# A nanobody against the helical face of a Butyrivibrio response regulator

The chemical problem at this site is to cover a greasy surface while accommodating the polar groups beside it. The target, a response regulator from an unclassified Butyrivibrio, displays aromatic and aliphatic side chains on its helices, next to carboxylates and backbone groups that are costly to take out of water. The binder is a 124-residue nanobody. Every structure and every effect on binding described here is computed, not measured.

Target sequence: MSKKILAVDDSVVETMYLKGFAGKIDDVTFEYAKSHEEAIKLCSQEKFGLILIDECMPDGDAFGLLAAIRELDDLNAKTPAIAMGNPSDFAGEEYLEKTGFANYLEKPVDFYMLKAAISLYSL

Starting nanobody: QVQLQESGGGLVQAGGSLRLSCAASGRTDSGVSMGWFRQAPGKEREFVATVSWSGLFTVYADFVKGRFTLSRDNAKNMVYLQMNSLKPEDTAVYYCGASGVYIDDDDVYLDEYWGQGTQVTVSS

A model of the two together, with the target as the first chain:
């Protein structure tokens, strides 16, 4: 079964890495959003197995986007989400508990870390 | 080009511990993923653990259940897998793996590199 992953990141370079990595991972399909608005639109139309959200975008932080996605409808209300960013972006105790993210990934996201995250968290 | 050399395997009683080491040489920058994998007889190679280049974030396969700890020492280009509370089902050849990435004209290329493997045998 193909796992469907949404990646939300406005970085051209990071998106190129993710596209290249996706092509090397069996049984996954990636969709890409370069803004929070695009991500919300896709999440209203499709069920994803995992949502990857860049923490630092002009549109706002990853928690704000996740909250908006959870408010849409049932389609992605329980879809696991992972925040991507620098370790300092996740500083402070209880970040995962307070935000509802399943985990976070250090950027630049590398190939083995991405494969592991998909395997462990994607529905 | 990445060269990998594993060490630290051996025979151990169930409940015992081993520490595996992987020495990396050649390309050793943040564009290189590193991790541990294992292959038991008659089975496919499976993921065990990986660590970010900074060493601050580590992911383990579900079967590890807190028994293994992965760390790295970038000054020595070493990655270590401390395996505790070993079970007979952990018996396998353990491989250090690496994947290097680069971008050329909007294409992403991945090269994978493997060590020779180190045998871990856990007797009951």
């Amino acid at each position: 079964m193909s796992k469907k992953i949404l990646a939300v990141d406005d970085s051209v370079v990071e998106t190129m890495y993710l596209k290249g990595f996706a092509g090397k991972i069996d049984d996954v399909t990636f969709e890409y959003a370069k803004s929070h608005e695009e991500a919300i639109k896709l999440c209203s139309q499709e069920k994803f197995g995992l949502i990857l959200i860049d923490e630092c975008m002009p549109d706002g932080d990853a928690f704000g986007l996740l909250a908006a996605i959870r408010e849409l409808d049932d389609l992605n209300a329980k879809t696991p989400a992972i925040a991507m960013g620098n370790p300092s972006d996740f500083a402070g105790e209880e970040y995962l508990e307070k935000t509802g993210f399943a985990n976070y990934l250090e950027k630049p996201v590398d190939f083995y870390m991405l494969k592991a995250a998909i395997s462990l968290y994607s529905l | 080009q990445v060269q990998l050399q594993e060490s630290g395997g051996g025979l151990v009683q169930a409940g015992g511990s081993l520490r595996l080491s992987c020495a990396a040489s050649g390309r050793t920058d943040s564009g290189v993923s590193m991790g541990w994998f294992r292959q038991a007889p008659g089975k496919e190679r499976e993921f065990v653990a990986t660590v970010s280049w900074s060493g601050l974030f580590t992911v383990y396969a579900d079967f590890v259940k807190g028994r293994f700890t992965l760390s790295r020492d970038n000054a020595k280009n070493m990655v270590y897998l401390q395996m505790n509370s070993l079970k007979p089902e952990d018996t396998a050849v353990y491989y250090c793996g690496a994947s290097g990435v680069y971008i050329d004209d909007d294409d992403v290329y991945l090269d994978e590199y493997w060590g020779q493997g180190t045998q871990v045998t856990v007797s009951s």

Numbering is sequential along each chain and follows no antibody scheme. In the starting model, the nanobody's CDR3 covers target Met16, Tyr17, Gly20, Phe21 and Lys24. CDR2 runs along target Asn103 to Glu106 and onto the helix bearing Met113, while all three loops and the framework meet around target Tyr112. Each mutant is made from, and compared with, the best design so far, which I call the parent sequence.

## The CDR3 leucine and the CDR2 serines

Consider serine 54 to alanine together with leucine 110 to isoleucine. Predicted affinity falls far below that of the parent sequence. Binder Ser54 hydrogen-bonds to target Glu106, and binder Leu110 rests against target Phe21, Lys24 and Phe111. Alanine removes a hydroxyl and isoleucine moves a branch toward the backbone, but the mutant cannot be placed reliably on the target, so there are no new contacts to read.

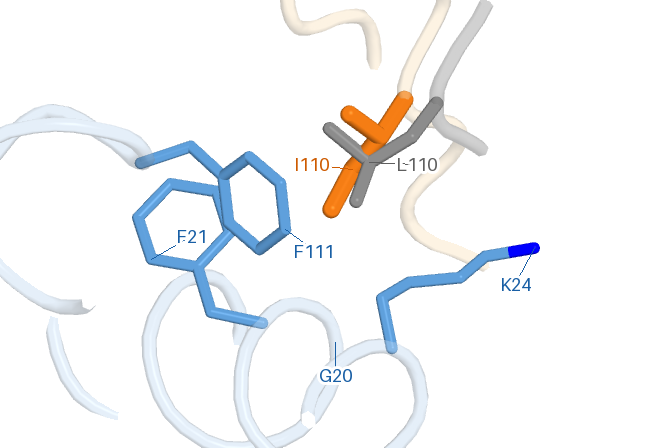
Leucine 110 to isoleucine, with the old side chain in gray, the new one in orange, and target Gly20, Phe21, Lys24 and Phe111 in blue. Here and below, any dashes link polar atoms that lie close in one sampled model; the text follows the consensus of the predictions, so the two can differ.

Modelling glycine 35 to arginine with serine 52 to leucine suggests much poorer binding, again without a trustworthy binding mode. Binder Gly35 grazes target Tyr112, and binder Ser52 makes another hydrogen bond to target Glu106. Arginine may crowd the tyrosine, and leucine's side chain cannot make that bond. Either could be responsible.

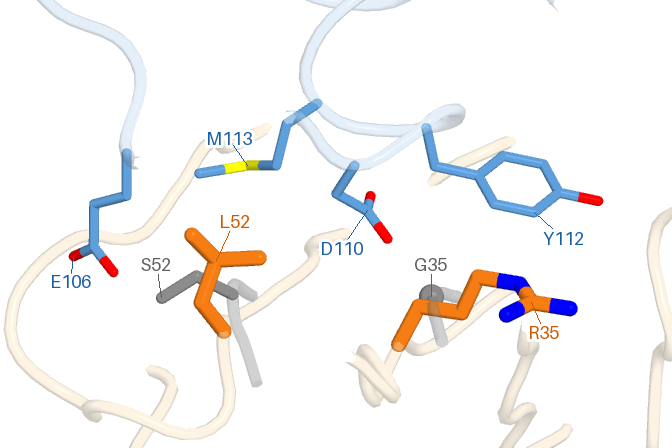
Serine 52 to leucine and glycine 35 to arginine, with target Glu106, Asp110, Tyr112 and Met113.

The model says that methionine 34 to isoleucine with leucine 110 to isoleucine weakens the interface. Binder Ile110 keeps the leucine's partners, position 34 loses its faint contact with target Tyr112, and binder Phe57 trades target Asn103 and Met113 for Phe90 and Glu106. Since Ile110 is compatible with a defined complex here, I suspect that losing the Ser54 hydroxyl contributes to the first mutant's larger drop.

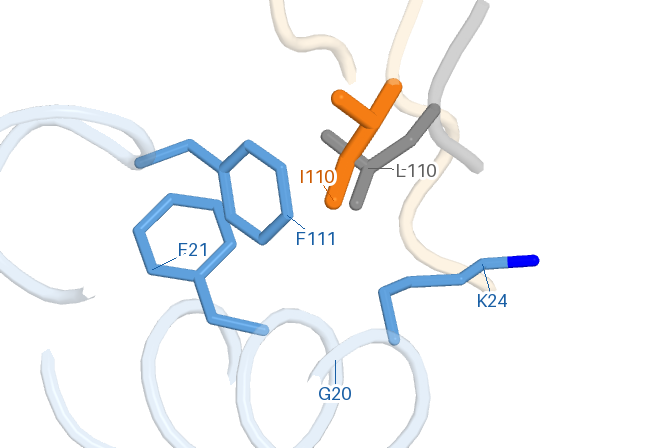
Leucine 110 to isoleucine beside target Phe21, Lys24 and Phe111.

## CDR2 along the target's strand

According to the prediction, phenylalanine 57 to asparagine with threonine 58 to alanine makes the binder better at holding the target. The phenylalanine lies across target Asn103, Tyr104, Leu105 and Met113. Asparagine stays against Tyr104 and Met113 and adds hydrogen bonds to Asn103 and the Tyr104 backbone, although binder Leu56 eases away from target Pro87. An amide plausibly suits this polar edge better than a ring. Position 58 makes no lasting contact in either form but could act indirectly. Both substitutions enter the parent sequence.

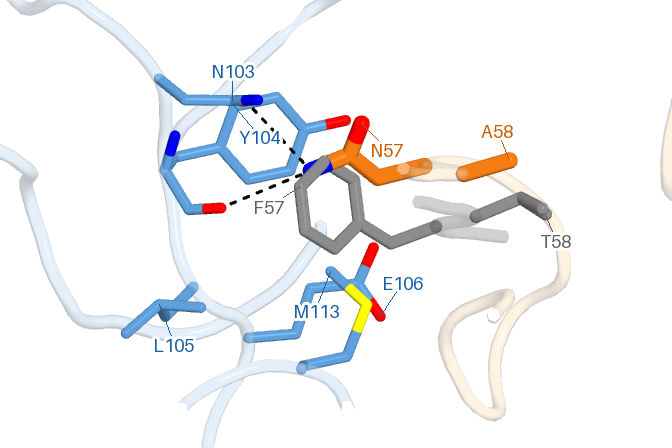
Phenylalanine 57 to asparagine and threonine 58 to alanine, with target Asn103 through Glu106 and Met113.

The predicted effect of serine 52 to lysine with alanine 98 to threonine is a large loss of engagement, and no dependable complex emerges. Lysine might seem a natural partner for target Glu106, but it is much longer than the serine bonded there. Binder Ala98 holds target Tyr112 through a backbone hydrogen bond, which a branched side chain could disturb.

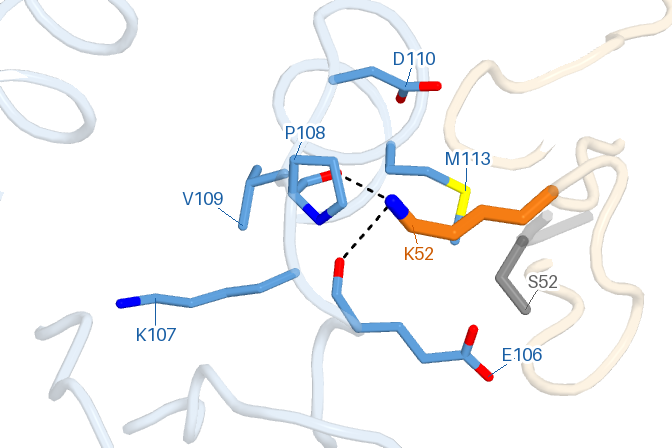
Serine 52 to lysine, with target Glu106 through Asp110 and Met113.

With serine 52 to isoleucine and alanine 98 to valine in place, the target is expected to be engaged far worse than by the parent sequence. The nanobody's placement is again uncertain. The same hydrogen bonds are at stake and both replacements branch close to the backbone, so I infer that at least one of these positions has little room to spare.

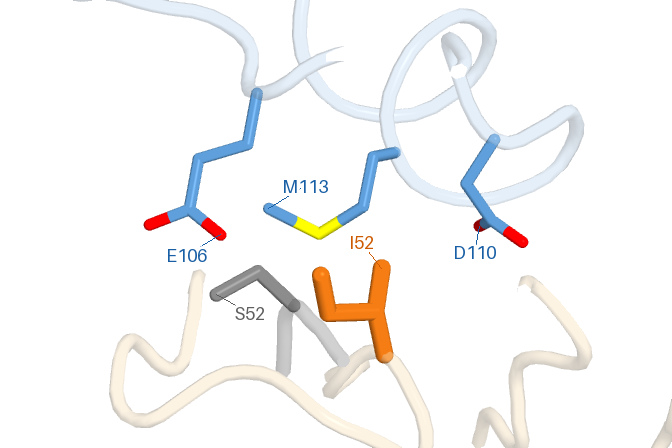
Serine 52 to isoleucine near target Glu106, Asp110 and Met113.

Take methionine 34 to isoleucine with asparagine 57 to serine. Computed affinity is lowered. Position 34 stays at the fringe of target Tyr112. Binder Ser57 still touches target Tyr104, but it hydrogen-bonds to target Glu106 in place of Asn103 and the Tyr104 backbone. The shorter side chain probably cannot span the partners that asparagine reaches.

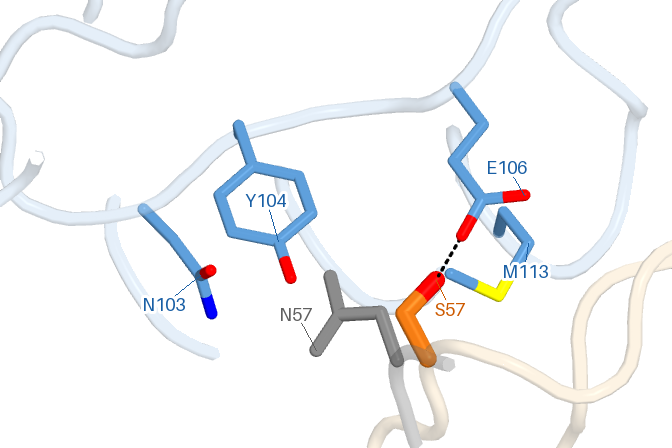
Asparagine 57 to serine, with target Asn103, Tyr104, Glu106 and Met113.

## CDR3 over the aromatic patch

Evaluating valine 101 to glutamine with valine 108 to isoleucine suggests much poorer binding in the model. Binder Gln101 touches target Tyr17 as well as the valine's partner, Phe21. Binder Ile108 keeps target Tyr17 and Gly20 and exchanges Met16 for Phe21. The contacts alone do not explain so large a drop, though burying an amide or crowding the rings might.

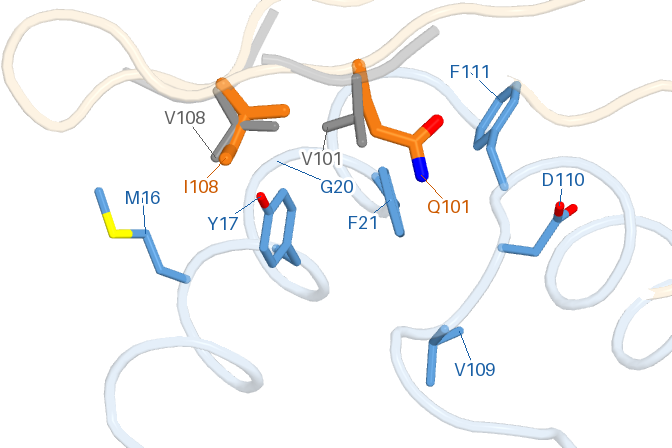
Valine 108 to isoleucine and valine 101 to glutamine, with target Met16, Tyr17, Gly20 and Phe21.

The model finds that serine 99 to glutamine with aspartate 106 to asparagine weakens the interface. Binder position 106 only skims target Met16, before and after. Glutamine extends the serine's contact with target Tyr112 to Phe111, and binder Ser33 gains a hydrogen bond to target Asp110. However, binder Glu112 loses its hydrogen bond to target Tyr112, which may outweigh those additions.

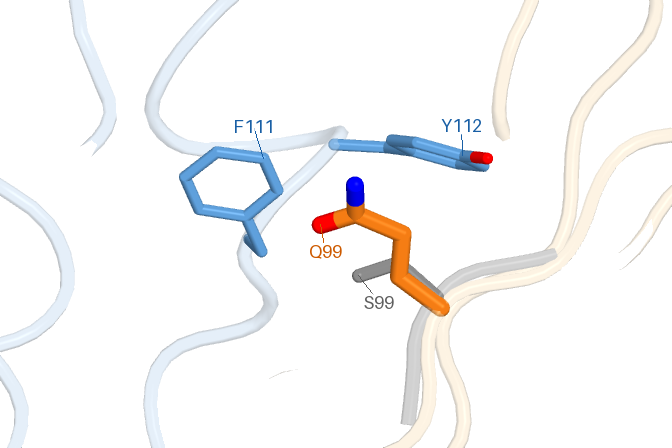
Serine 99 to glutamine beside target Phe111 and Tyr112.

## The Met113 helix and its surroundings

By the prediction, valine 51 to phenylalanine with leucine 56 to isoleucine leaves the binder far worse at holding the target. The valine brushes target Met113, and the ring adds only a glancing contact with target Asp110. Position 56 gives up marginal contacts with target Pro87 and Tyr104, staying near Glu106. Target Met113 now meets binder Ser52 instead of Asn57, so the cost may lie in a reshaped CDR2.

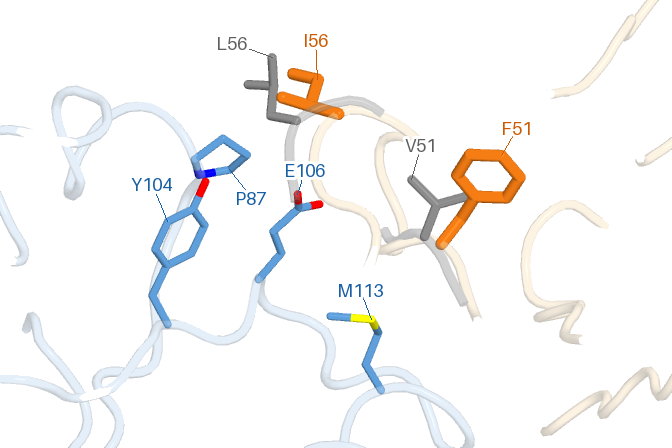
Leucine 56 to isoleucine and valine 51 to phenylalanine, with target Pro87, Tyr104, Glu106 and Met113.

For methionine 34 to isoleucine with valine 59 to leucine, computed engagement improves on the parent sequence. Leucine retains target Met113, Ala116 and Leu120 and also reaches Ala117, while the backbone of binder Leu56 gains a hydrogen bond to target Tyr104. Alanines leave a low spot on a helix, which a longer aliphatic side chain could fill. Binder Ile34 remains peripheral to target Tyr112 and also appears in two losing mutants, so leucine is the likelier contributor, though it is not isolated. Both are carried forward.

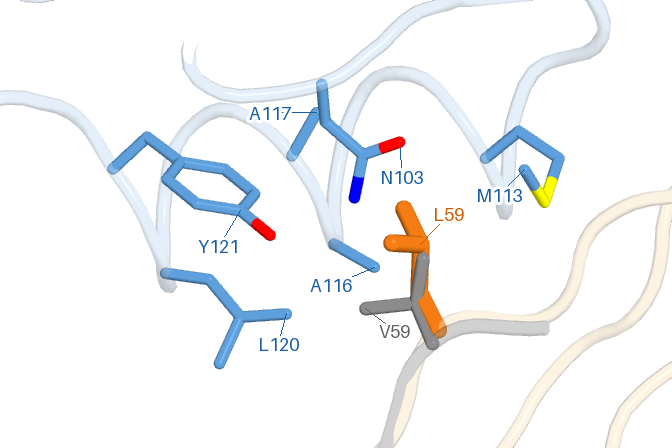
Valine 59 to leucine against target Met113, Ala116, Ala117 and Leu120.

With serine 33 to alanine and leucine 110 to valine in place, modelled engagement is worse. Valine touches the same target residues as leucine, presumably less fully. Binder Ala33 stays on target Asp110, adding a backbone hydrogen bond, but swaps target Tyr112 for Met113. Other CDR3 contacts grow, yet binder Thr50 also leaves Tyr112, and binder Asn57 loses its bond to target Asn103.

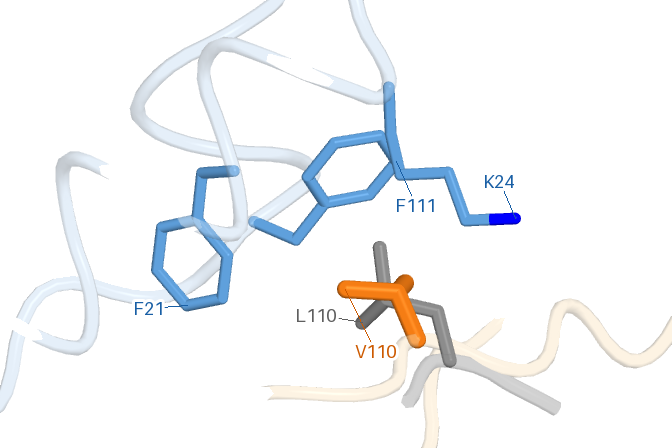
Leucine 110 to valine, with target Phe21, Lys24 and Phe111.

Now consider leucine 59 to proline with serine 99 to threonine. Predicted affinity drops sharply. Proline keeps target Met113 and Ala116 but falls short of Ala117 and Leu120, and it may distort the nanobody's own strand. Threonine touches target Phe111 as well as Tyr112, while binder Ile103 slips off target Met16.

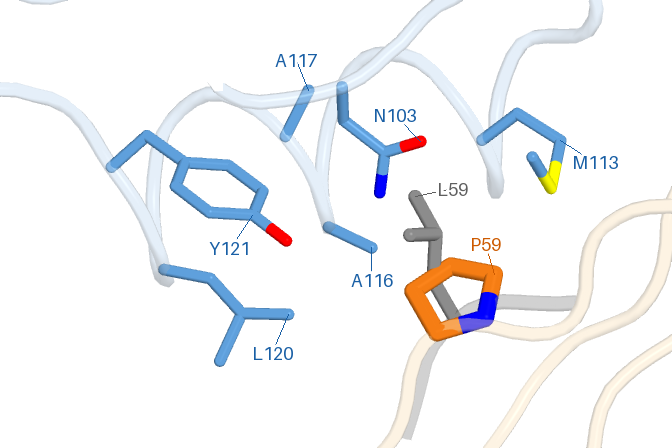
Leucine 59 to proline, with target Met113, Ala116, Ala117 and Leu120.

## Between target Phe21 and Tyr112

The calculation for serine 99 to leucine with leucine 110 to glutamine suggests poorer binding. Binder position 99 moves from target Tyr112 to Phe111. Binder Gln110 keeps target Phe21 and Lys24 but releases Phe111, and binder Val108 leaves target Gly20. An amide is probably a poorer cover for these rings than leucine, though the shift at 99 could matter too.

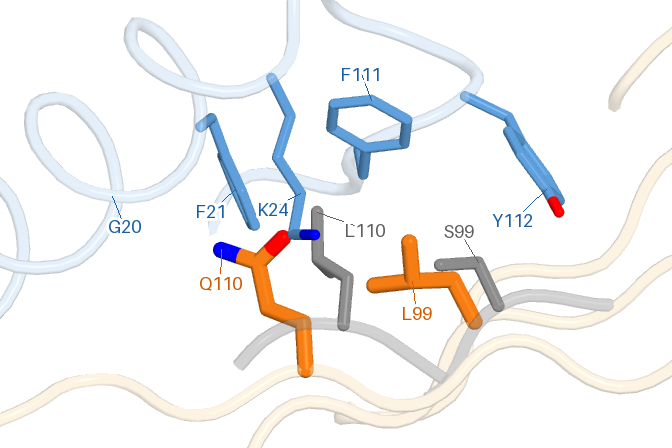
Leucine 110 to glutamine and serine 99 to leucine, with target Phe21, Lys24, Phe111 and Tyr112.

In the model, glycine 35 to phenylalanine with isoleucine 103 to phenylalanine greatly weakens the interface. Binder Phe35 presses on target Tyr112, which glycine hardly reaches, while binder Ser33 and Thr50 lose their hold on that ring. Binder Phe103 keeps target Tyr17 but exchanges Met16 for Phe21. The added bulk appears to displace existing contacts.

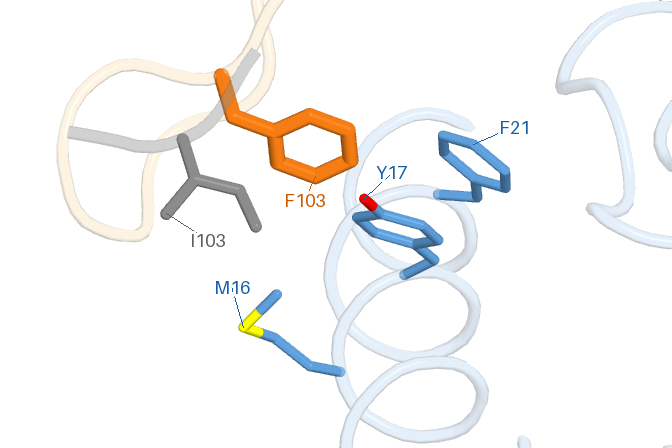
Isoleucine 103 to phenylalanine beside target Met16, Tyr17 and Phe21.

## CDR1 and CDR2 around target Glu106 and Met113

According to the prediction, serine 52 to aspartate with serine 99 to alanine makes the binder hold the target better. This is surprising, since binder Asp52 gives up the hydrogen bond to target Glu106 and puts a like charge beside it. It does gain contact with target Met113, and binder Ala99 stays against target Tyr112. Binder Leu56 loses its backbone bond to target Tyr104, but binder Ser33 now hydrogen-bonds to target Asp110 and the backbone of Phe111 and Tyr112. That network may offset the repulsion, although neither substitution can be credited alone. Both join the parent sequence.

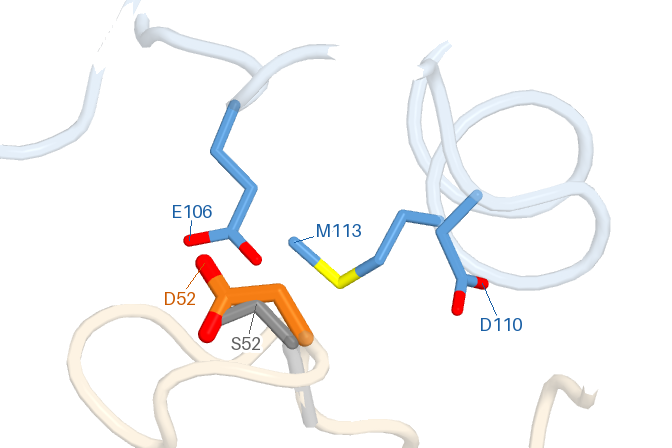
Serine 52 to aspartate, with target Glu106, Asp110 and Met113.

The computed effect of threonine 50 to asparagine with leucine 59 to isoleucine is a steep reduction in engagement. Binder Asn50 retains target Met113 but loses Tyr112, and binder Ile59 no longer reaches target Leu120. Binder Ser33 also loses its bonds to the target's backbone. Modest changes of shape thus seem to loosen both ends of the helix contact.

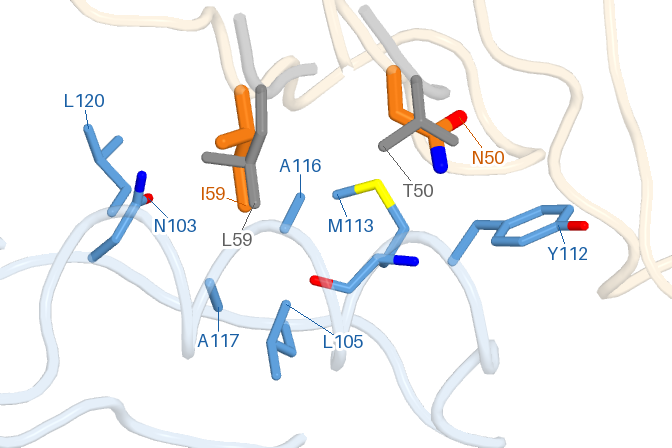
Leucine 59 to isoleucine and threonine 50 to asparagine, with target Tyr112, Met113, Ala116, Ala117 and Leu120.

With valine 32 to proline and asparagine 57 to leucine in place, the target is predicted to be held less well than by the parent sequence. Leucine preserves contact with target Tyr104 and Met113 but cannot form the amide's hydrogen bonds. Proline loses the valine's slight contact with target Asp110, and the backbone bond from binder Ala98 to target Tyr112 disappears. The result fits a polar role for position 57, though proline may share the blame.

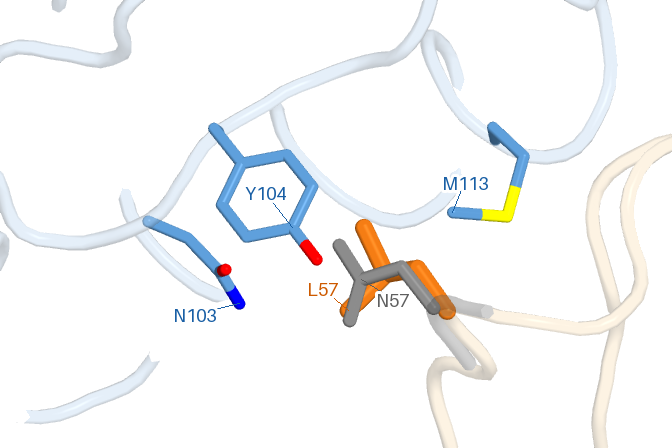
Asparagine 57 to leucine, with target Asn103, Tyr104 and Met113.

## The whole interface

The best design is the mutant that introduces Asp52 and Ala99, and it also carries Ile34, Asn57, Ala58 and Leu59. Its predicted binding is far better than the starting nanobody's, and its interface is modelled with confidence.

Final nanobody: QVQLQESGGGLVQAGGSLRLSCAASGRTDSGVSIGWFRQAPGKEREFVATVDWSGLNALYADFVKGRFTLSRDNAKNMVYLQMNSLKPEDTAVYYCGAAGVYIDDDDVYLDEYWGQGTQVTVSS

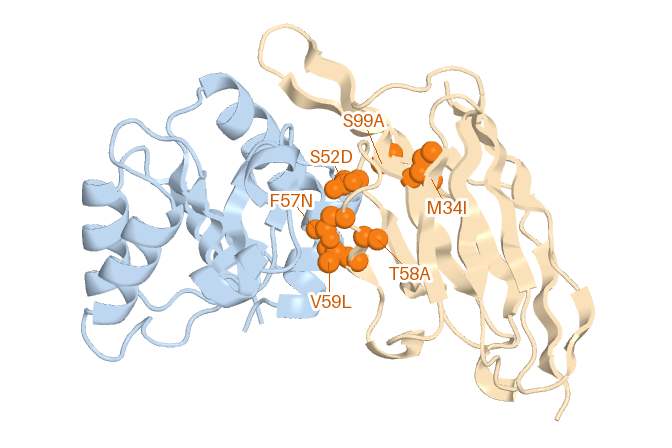
The final complex, with the target in pale blue, the binder in pale orange and the side chains that differ from the start as orange spheres.

Because the substitutions come in pairs, preferences at single positions remain inferences. On the target's helices, the predictions favor aliphatic side chains of the appropriate reach. Binder Leu59 spans target Met113 to Leu120, while binder Val101, Ile103, Val108 and Leu110 cover the patch around target Tyr17, Phe21 and Phe111. Along the strand they favor compact polar groups: binder Asn57 for target Asn103 and the Tyr104 backbone, and binder Ser54 for target Glu106. Position 52 accepts serine or, alongside Ala99, aspartate.

Around target Tyr112, the predictions favor small binder residues at 33, 35, 50, 98 and 99, with Phe37 against the ring and hydrogen bonds from Ser33, Glu112 and the Ala98 backbone. They disfavor mutants with added bulk at binder 35, 51, 98 or 99, long or greasy side chains at 52, glutamine over the aromatic patch, or a shortened or rebranched leucine at 59 or 110.